# Mutating a minibinder against a bacterial DinB family protein

The target was a bacterial protein of the DinB family, or possibly one domain of it. The site considered here lay mostly along a helix, where hydrophobic side chains sat among charged ones, and took in part of a neighboring loop and another helix.

Target sequence: MRPADVILLNAREVRRRSEIAWRGIPADSLQWKPDPAARSAIEMVRHVLEGEYLYMQMAKERRSVSEDRSPFAGRPFVSVDDELAFAVPFRKEFERMVGSFADDDFESIVIDRSDVGYKRQLGDFLLRAIYHEAVHCGQLLGYLRTIGVARPNVWD

Starting binder sequence: MEYYSDFLTEESKEYVREAFKEFLREAVESGNKEEAIADVHKDFYEVFGDFGEFNDMLAEVLR

A model of the two together, with the target as the first chain:
Amino acid sequence: MRPADVILLNAREVRRRSEIAWRGIPADSLQWKPDPAARSAIEMVRHVLEGEYLYMQMAKERRSVSEDRSPFAGRPFVSVDDELAFAVPFRKEFERMVGSFADDDFESIVIDRSDVGYKRQLGDFLLRAIYHEAVHCGQLLGYLRTIGVARPNVWD
Amino acid sequence: MEYYSDFLTEESKEYVREAFKEFLREAVESGNKEEAIADVHKDFYEVFGDFGEFNDMLAEVLR
Repeated sequence: MRPADVILLNAREVRRRSEIAWRGIPADSLQWKPDPAARSAIEMVRHVLEGEYLYMQMAKERRSVSEDRSPFAGRPFVSVDDELAFAVPFRKEFERMVGSFADDDFESIVIDRSDVGYKRQLGDFLLRAIYHEAVHCGQLLGYLRTIGVARPNVWD
Repeated sequence: MEYYSDFLTEESKEYVREAFKEFLREAVESGNKEEAIADVHKDFYEVFGDFGEFNDMLAEVLR
């Protein structure tokens, strides 16, 4: 299995399980949050989707990019399905980008985020994007437990 | 047949159309232009299910 295939497999399976969790949020709980400083459940969904977009832009640019130009910001929150549908073209672009790299690129290309204190090889950077989503999926399952709804099965 | 746009508000559809215009501008400027345009077309169809709208968008970008 090539490096790109492993990254895409991981991205696909993590997203599939994230979507199971996200669609388990009751419609009347989309705006729920544990405290005023936290993201609401639906804000967390958008944060994950926007995060992947920003990781893609940084991978293409080989450096940090401005969050001010994200197409995800400023839209009203409606539903998980709206958020997922909006993200589809950016997700497909992310997958195409990952598949476009040669095998050696994942080690040899460096993403320079020294402005925020780190540099990472491309392969590690792309896996970090997927790790970011998995962490937030776990946080969301914690929200669902806290509000007393049945948590979706994400271990199938 | 269901398409992703069935779940979008009209406002969200506009944002998605603008994203596709940008992807298409990038595709037109790429070294593999014909293949890149075809990839964008496939993705657009999966979202909207509309060939005529894509052709209009491509004509606009090529102007």

All structures and effects were computed by structure prediction, with nothing measured in a lab. The 63-residue starting binder, which the model could not place confidently on the target, served as the first running best. Each variant was built on the running best and compared with it, and mutations always refer to binder positions.

## Y4D/F7Y/E26R

This variant made the binder's loop residue Tyr4 acidic, added a hydroxyl to nearby Phe7, and reversed the charge of Glu26 in helix 1. None had reliable contacts beforehand. Incorporating all three was predicted to reduce affinity, so they were dropped. The placement remained uncertain, and no single mutation could be blamed.

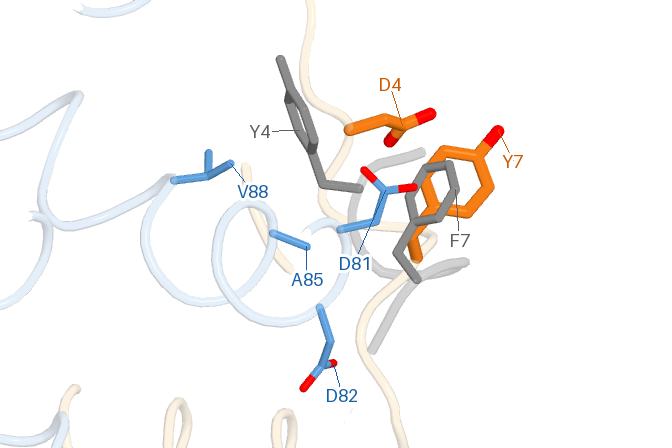
F7Y and Y4D near target Asp81, Asp82, Ala85 and Val88, with old side chains in gray, new ones in orange and target residues in blue. Dashes in these pictures mark polar contacts in a single prediction; the text counts only contacts that most of the models share.

## D6E

D6E lengthened an acidic loop residue with no established partner. The predicted binding outlook was likely neutral. The charge was conserved, the pose stayed unresolved, and Asp6 remained.

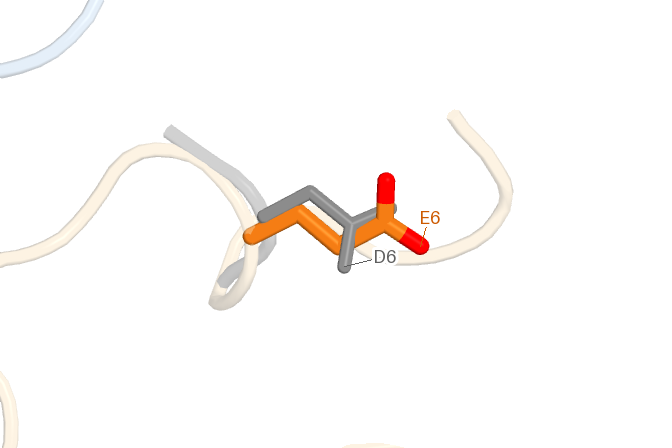
D6E, with no target residue close enough to draw.

## D39A

D39A removed a carboxylate from binder helix 2, whose contacts were still unknown. The modeled complex suggested essentially unchanged binding. Without a dependable pose this said little about Asp39, which stayed.

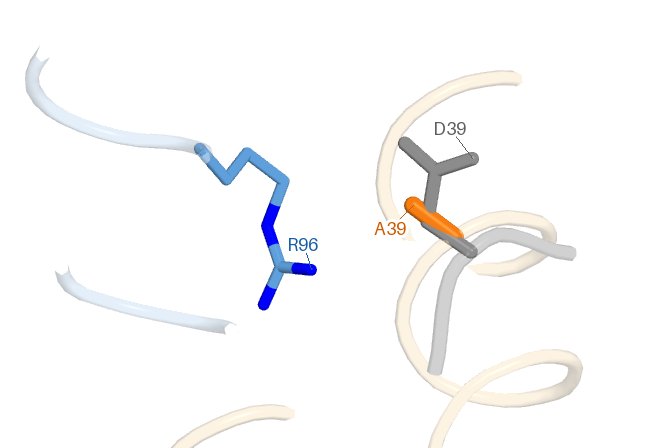
D39A beside target Arg96.

## E11Q

E11Q replaced an acid in helix 1, also without a known partner, with its neutral amide. What the prediction showed was steady binding. No clear interface appeared, and Glu11 was retained.

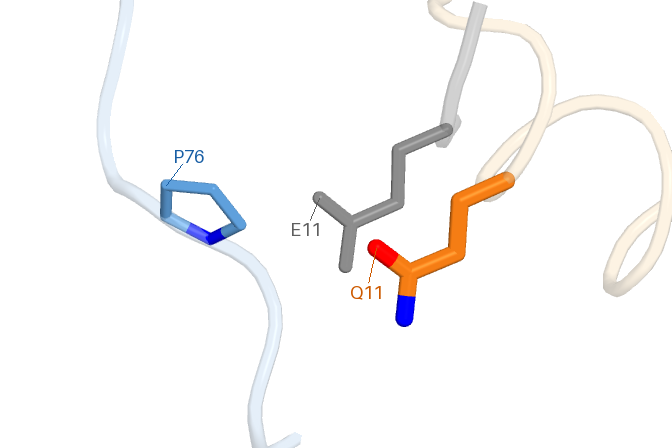
E11Q beside target Pro76.

## F23M

F23M traded an aromatic ring in helix 1, its contacts undefined, for a flexible hydrophobic chain. Incorporating it was predicted to leave affinity about the same. The binder still had no convincing placement, and Phe23 stayed.

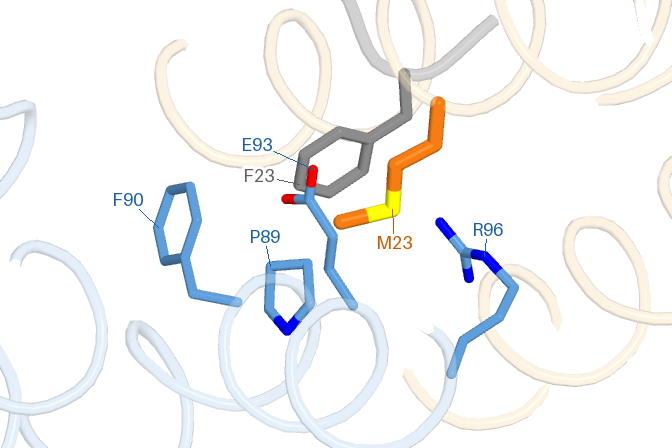
F23M near target Pro89, Phe90, Glu93 and Arg96.

## Y15V

Y15V shrank Tyr15 in helix 1, which had no assignable contacts, to a small branched residue. The predicted binding outlook was positive, and this became the running best. The binder now docked confidently, with Val15 against target Pro71 and Phe86. Valine may have fitted a hydrophobic spot too cramped for tyrosine.

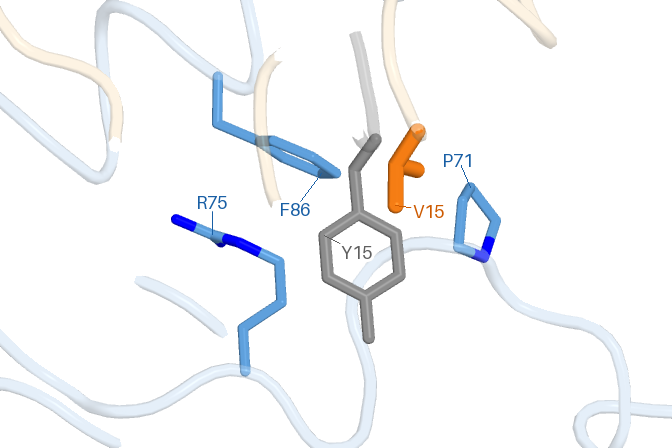
Y15V near target Pro71, Arg75 and Phe86.

## Y4L

Y4L replaced the binder's Tyr4, whose ring rested on target Ala85 and Val88. The modeled complex suggested looser binding, and the mutation was discarded. The pose became uncertain again, perhaps because this version of the binder relied on the broad ring to steady its loop.

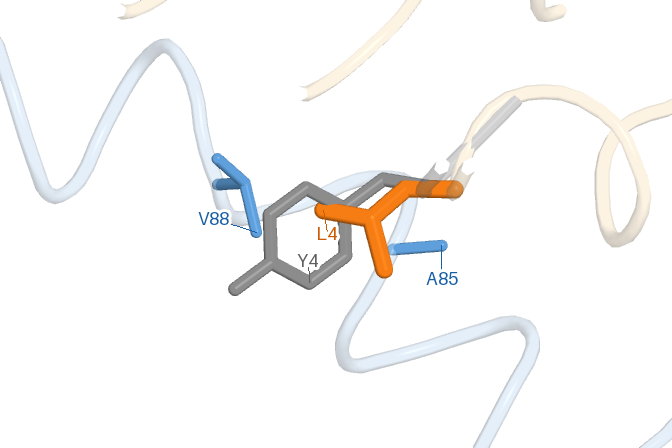
Y4L beside target Ala85 and Val88.

## F51E

F51E put a charge in place of a ring in helix 3 that had no persistent target contact. The prediction showed tighter binding, and the variant became the running best. Glu51 made no lasting contact either, so the interface offered no direct explanation.

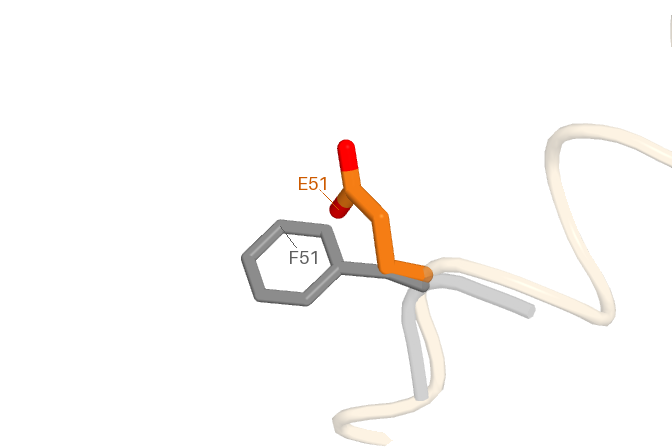
F51E, with no target residue within drawing range.

## Y4L

Y4L was tested with Glu51 in place, where Tyr4 still lay against target Ala85 and Val88. Incorporating it was predicted to reduce affinity sharply, so Tyr4 stayed. Leucine only grazed those residues. Binder Val47 picked up target Val88, but binder Phe23 left target Phe90, binder Asp39 left target Arg96, and binder Glu26 lost its salt bridge to target Lys60. The loop change seemed to disturb distant parts of the interface.

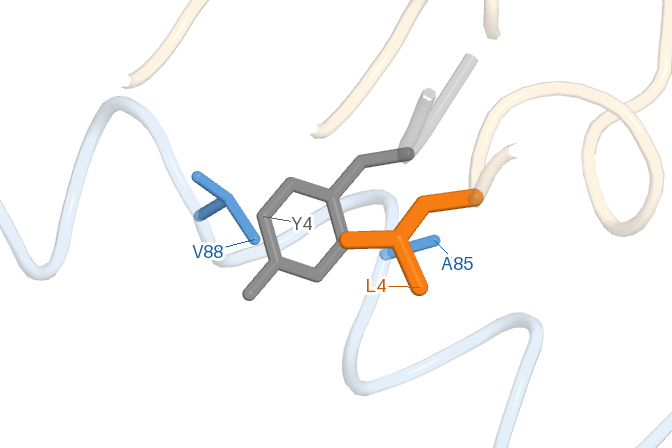
Y4L near target Ala85 and Val88.

## F20M

F20M replaced a helix 1 ring that pressed on target Pro89. The predicted binding outlook was positive, making this the running best. Met20 kept that contact, while binder Phe23 lost its own with Pro89. A flexible chain may have eased local packing, though the contacts did not clearly explain the gain.

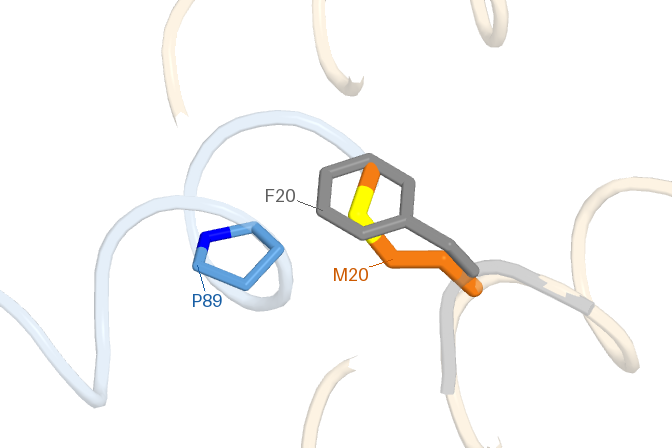
F20M beside target Pro89.

## Y4L

Y4L was next made alongside Met20, with Tyr4 again covering target Ala85 and Val88. The modeled complex suggested much looser binding, and it was rejected. Leu4 reached only Val88, apparently a poor substitute for the ring in this setting.

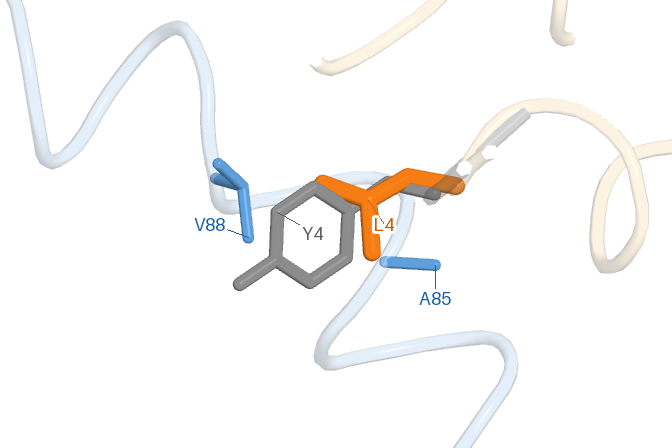
Y4L next to target Ala85 and Val88.

## F23L

F23L trimmed the binder's Phe23, which packed against target Met56, Phe90 and Glu93. The prediction showed far weaker binding, so Phe23 remained. Leu23 touched Pro89 and Glu93 instead. Binder Ala19, Asp43 and Val47 gained contacts with target Pro89, Lys92 and Val88, respectively, but binder Val15, Glu26 and Asp39 lost target Pro71, Lys60 and Arg96. Here the smaller side chain seemed to reseat the binder unfavorably.

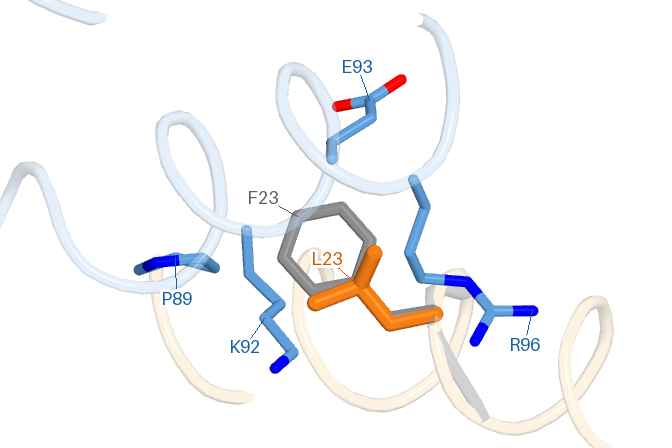
F23L near target Pro89, Lys92, Glu93 and Arg96, with the old binder laid onto the new pose.

## Y4L/M20F/F23L

This variant combined both leucines with a return to Phe20. Beforehand, binder Tyr4 touched target Ala85 and Val88, binder Met20 touched target Pro89, and binder Phe23 touched target Met56, Phe90 and Glu93. Incorporating the set was predicted to boost affinity, and it became the running best.

Leu4 only brushed its partners, Phe20 held Pro89, and Leu23 lay across Pro89, Lys92 and Glu93. Binder Ala19 gained target Pro89, and binder Asp39 formed a salt bridge to target Lys92 while giving up packing on Arg96. Binder Phe7 and Val15 lost target Ala85 and Pro71, respectively.

Each leucine had hurt alone, and Met20 had earlier beaten Phe20, so the effects were not additive. A larger residue at 20 may have complemented a smaller one at 23, but no mutation could be credited individually.

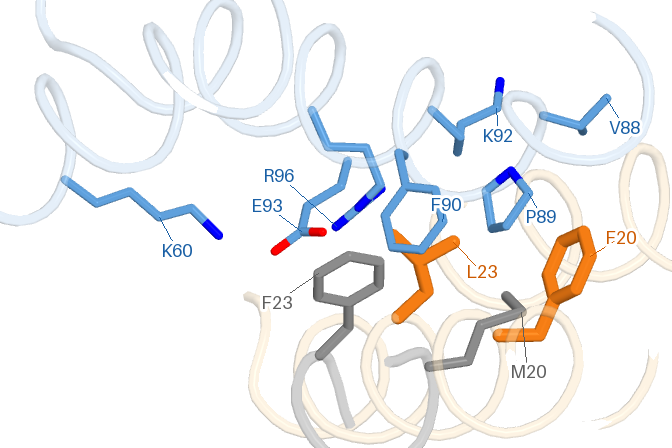
F23L and M20F among target Lys60, Val88, Pro89, Phe90, Lys92, Glu93 and Arg96.

## F7L

F7L removed the binder loop's ring that leaned on target Asp81. The predicted binding outlook was negative, and Phe7 was kept. Leu7 touched both Asp81 and Asp82. A flat ring may have suited this acidic edge better, but the contacts left the cause unclear.

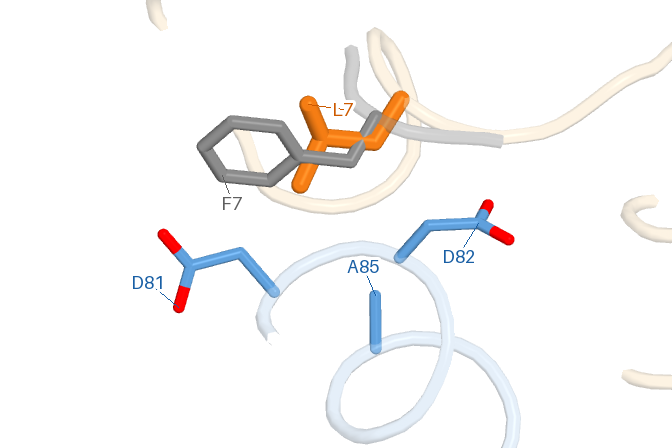
F7L near target Asp81, Asp82 and Ala85.

## K13Q

K13Q neutralized a helix 1 lysine with no consistent target partner. The modeled complex suggested tighter binding, and this became the running best. Gln13 also stayed clear of the target, so any benefit was presumably indirect.

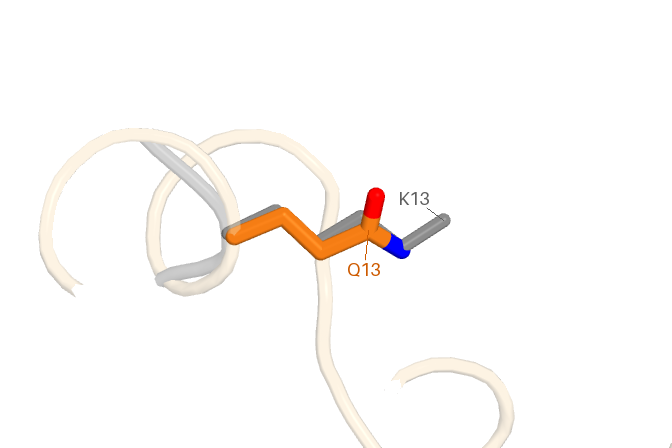
K13Q, with no target residue near enough to show.

## V16L

V16L enlarged the binder's Val16, which nestled against target Phe86 and Pro89. The prediction showed much looser binding, and valine stayed. Leu16 also reached Phe90, but the pose shifted. Binder Ser12 lost target Phe86, and binder Ala19 and Leu23 lost target Pro89. New contacts from binder Leu4 to target Val88, and from binder Thr9 to target Val78 and Asp82, did not compensate. The extra bulk probably pried helix 1 from its seat.

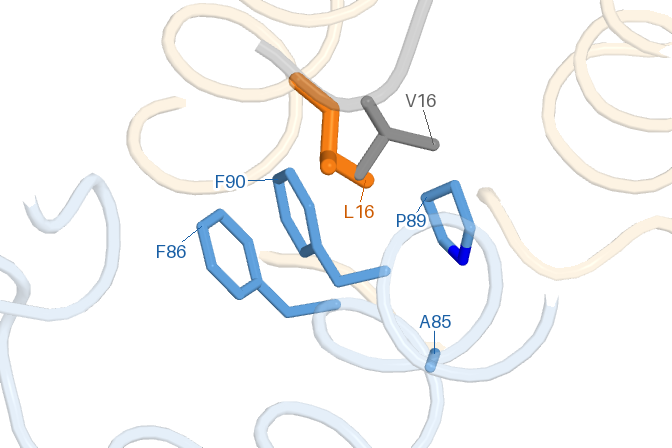
V16L among target Ala85, Phe86, Pro89 and Phe90.

## D39I

D39I made the binder's Asp39 hydrophobic, where it had packed on target Lys92 and formed salt bridges with Lys92 and Arg96. Incorporating it was predicted to reduce affinity, and it was dropped. Ile39 held no steady contact. Binder Leu23 gained a backbone hydrogen bond with Arg96 but lost Lys92, and binder Asp43 lost target Val88. The charge probably mattered once the binder was docked, which could explain why D39A had made little difference earlier.

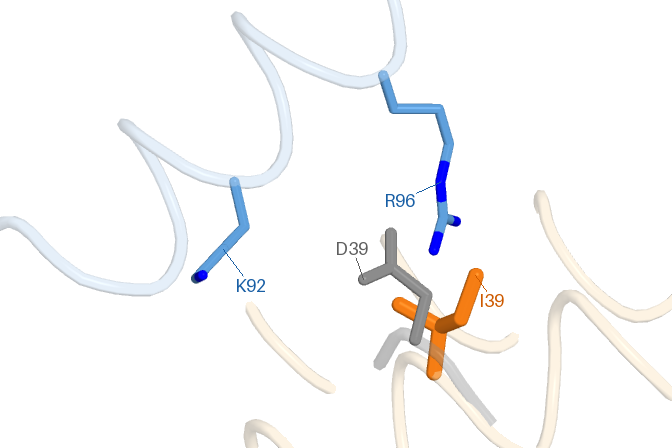
D39I near target Lys92 and Arg96.

## F7Y/A19K/D39N

This variant altered binder Phe7, which touched target Asp81; binder Ala19, which sat on target Pro89 and Phe90; and binder Asp39, which paired with target Lys92 and Arg96. The predicted binding outlook was negative, so the running best stood.

Tyr7 kept Asp81, and Lys19 kept its packing while adding a salt bridge to target Glu93. Asn39, however, only skimmed Arg96. Binder Glu22 drew near the like-charged Glu93, and binder Leu23, Glu26 and Asp43 lost target Lys92, Lys60 and Val88, respectively. Lost charge pairs may have outweighed the new one, though the mutations could not be separated.

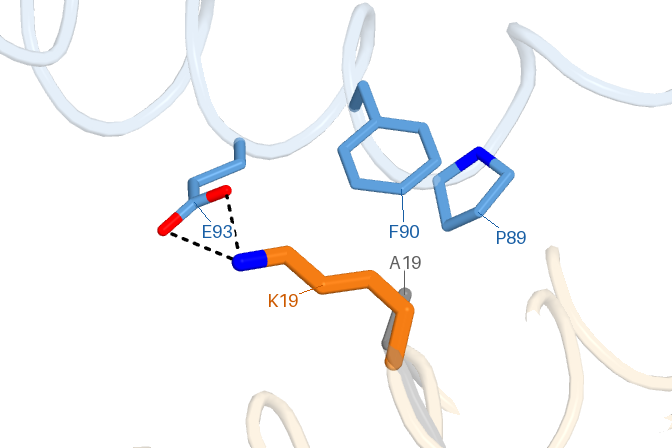
A19K near target Pro89, Phe90 and Glu93.

## What the target wants

The best design overall was the K13Q variant, carrying Y4L/K13Q/Y15V/F23L/F51E. It had a confidently modeled interface and far better predicted binding than the start.

Final binder sequence: MEYLSDFLTEESQEVVREAFKELLREAVESGNKEEAIADVHKDFYEVFGDEGEFNDMLAEVLR

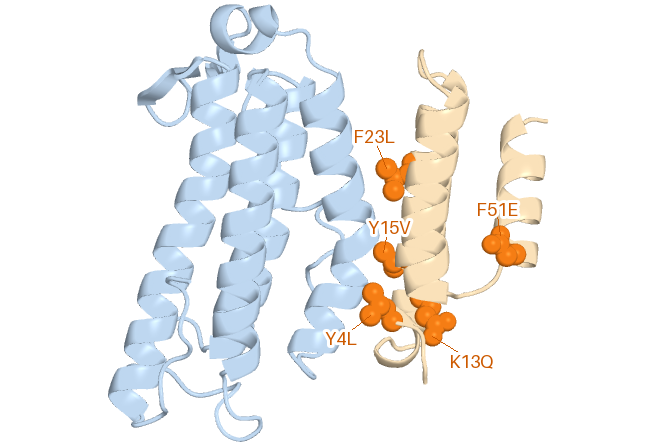
The final complex, with the target in pale blue, the binder in pale orange and side chains that differ from the start as orange spheres.

The predictions favored close hydrophobic packing over target Ala85, Phe86, Val88, Pro89 and Phe90. Binder Leu8, Val15, Val16, Ala19, Phe20, Leu23 and Val47 supplied it, while binder Ser12 touched Phe86 and hydrogen bonded to target Arg75. Compact valines suited binder positions 15 and 16, and phenylalanine was preferred to leucine at 7.

Around that patch, the modeled interface paired acids with the target's basic residues: binder Glu26 with Lys60, despite the nearby target Glu93; binder Asp39 with Lys92 and Arg96; and binder Asp43 with Lys92. Glu51 and Gln13 were favored in the binder without any steady target contact.

The predictions argued against extra bulk at binder positions 15 and 16, against removing the charge at 39, and against treating 4, 20 and 23 as independent. Leucines at 4 and 23 were favored only when introduced together with Phe20.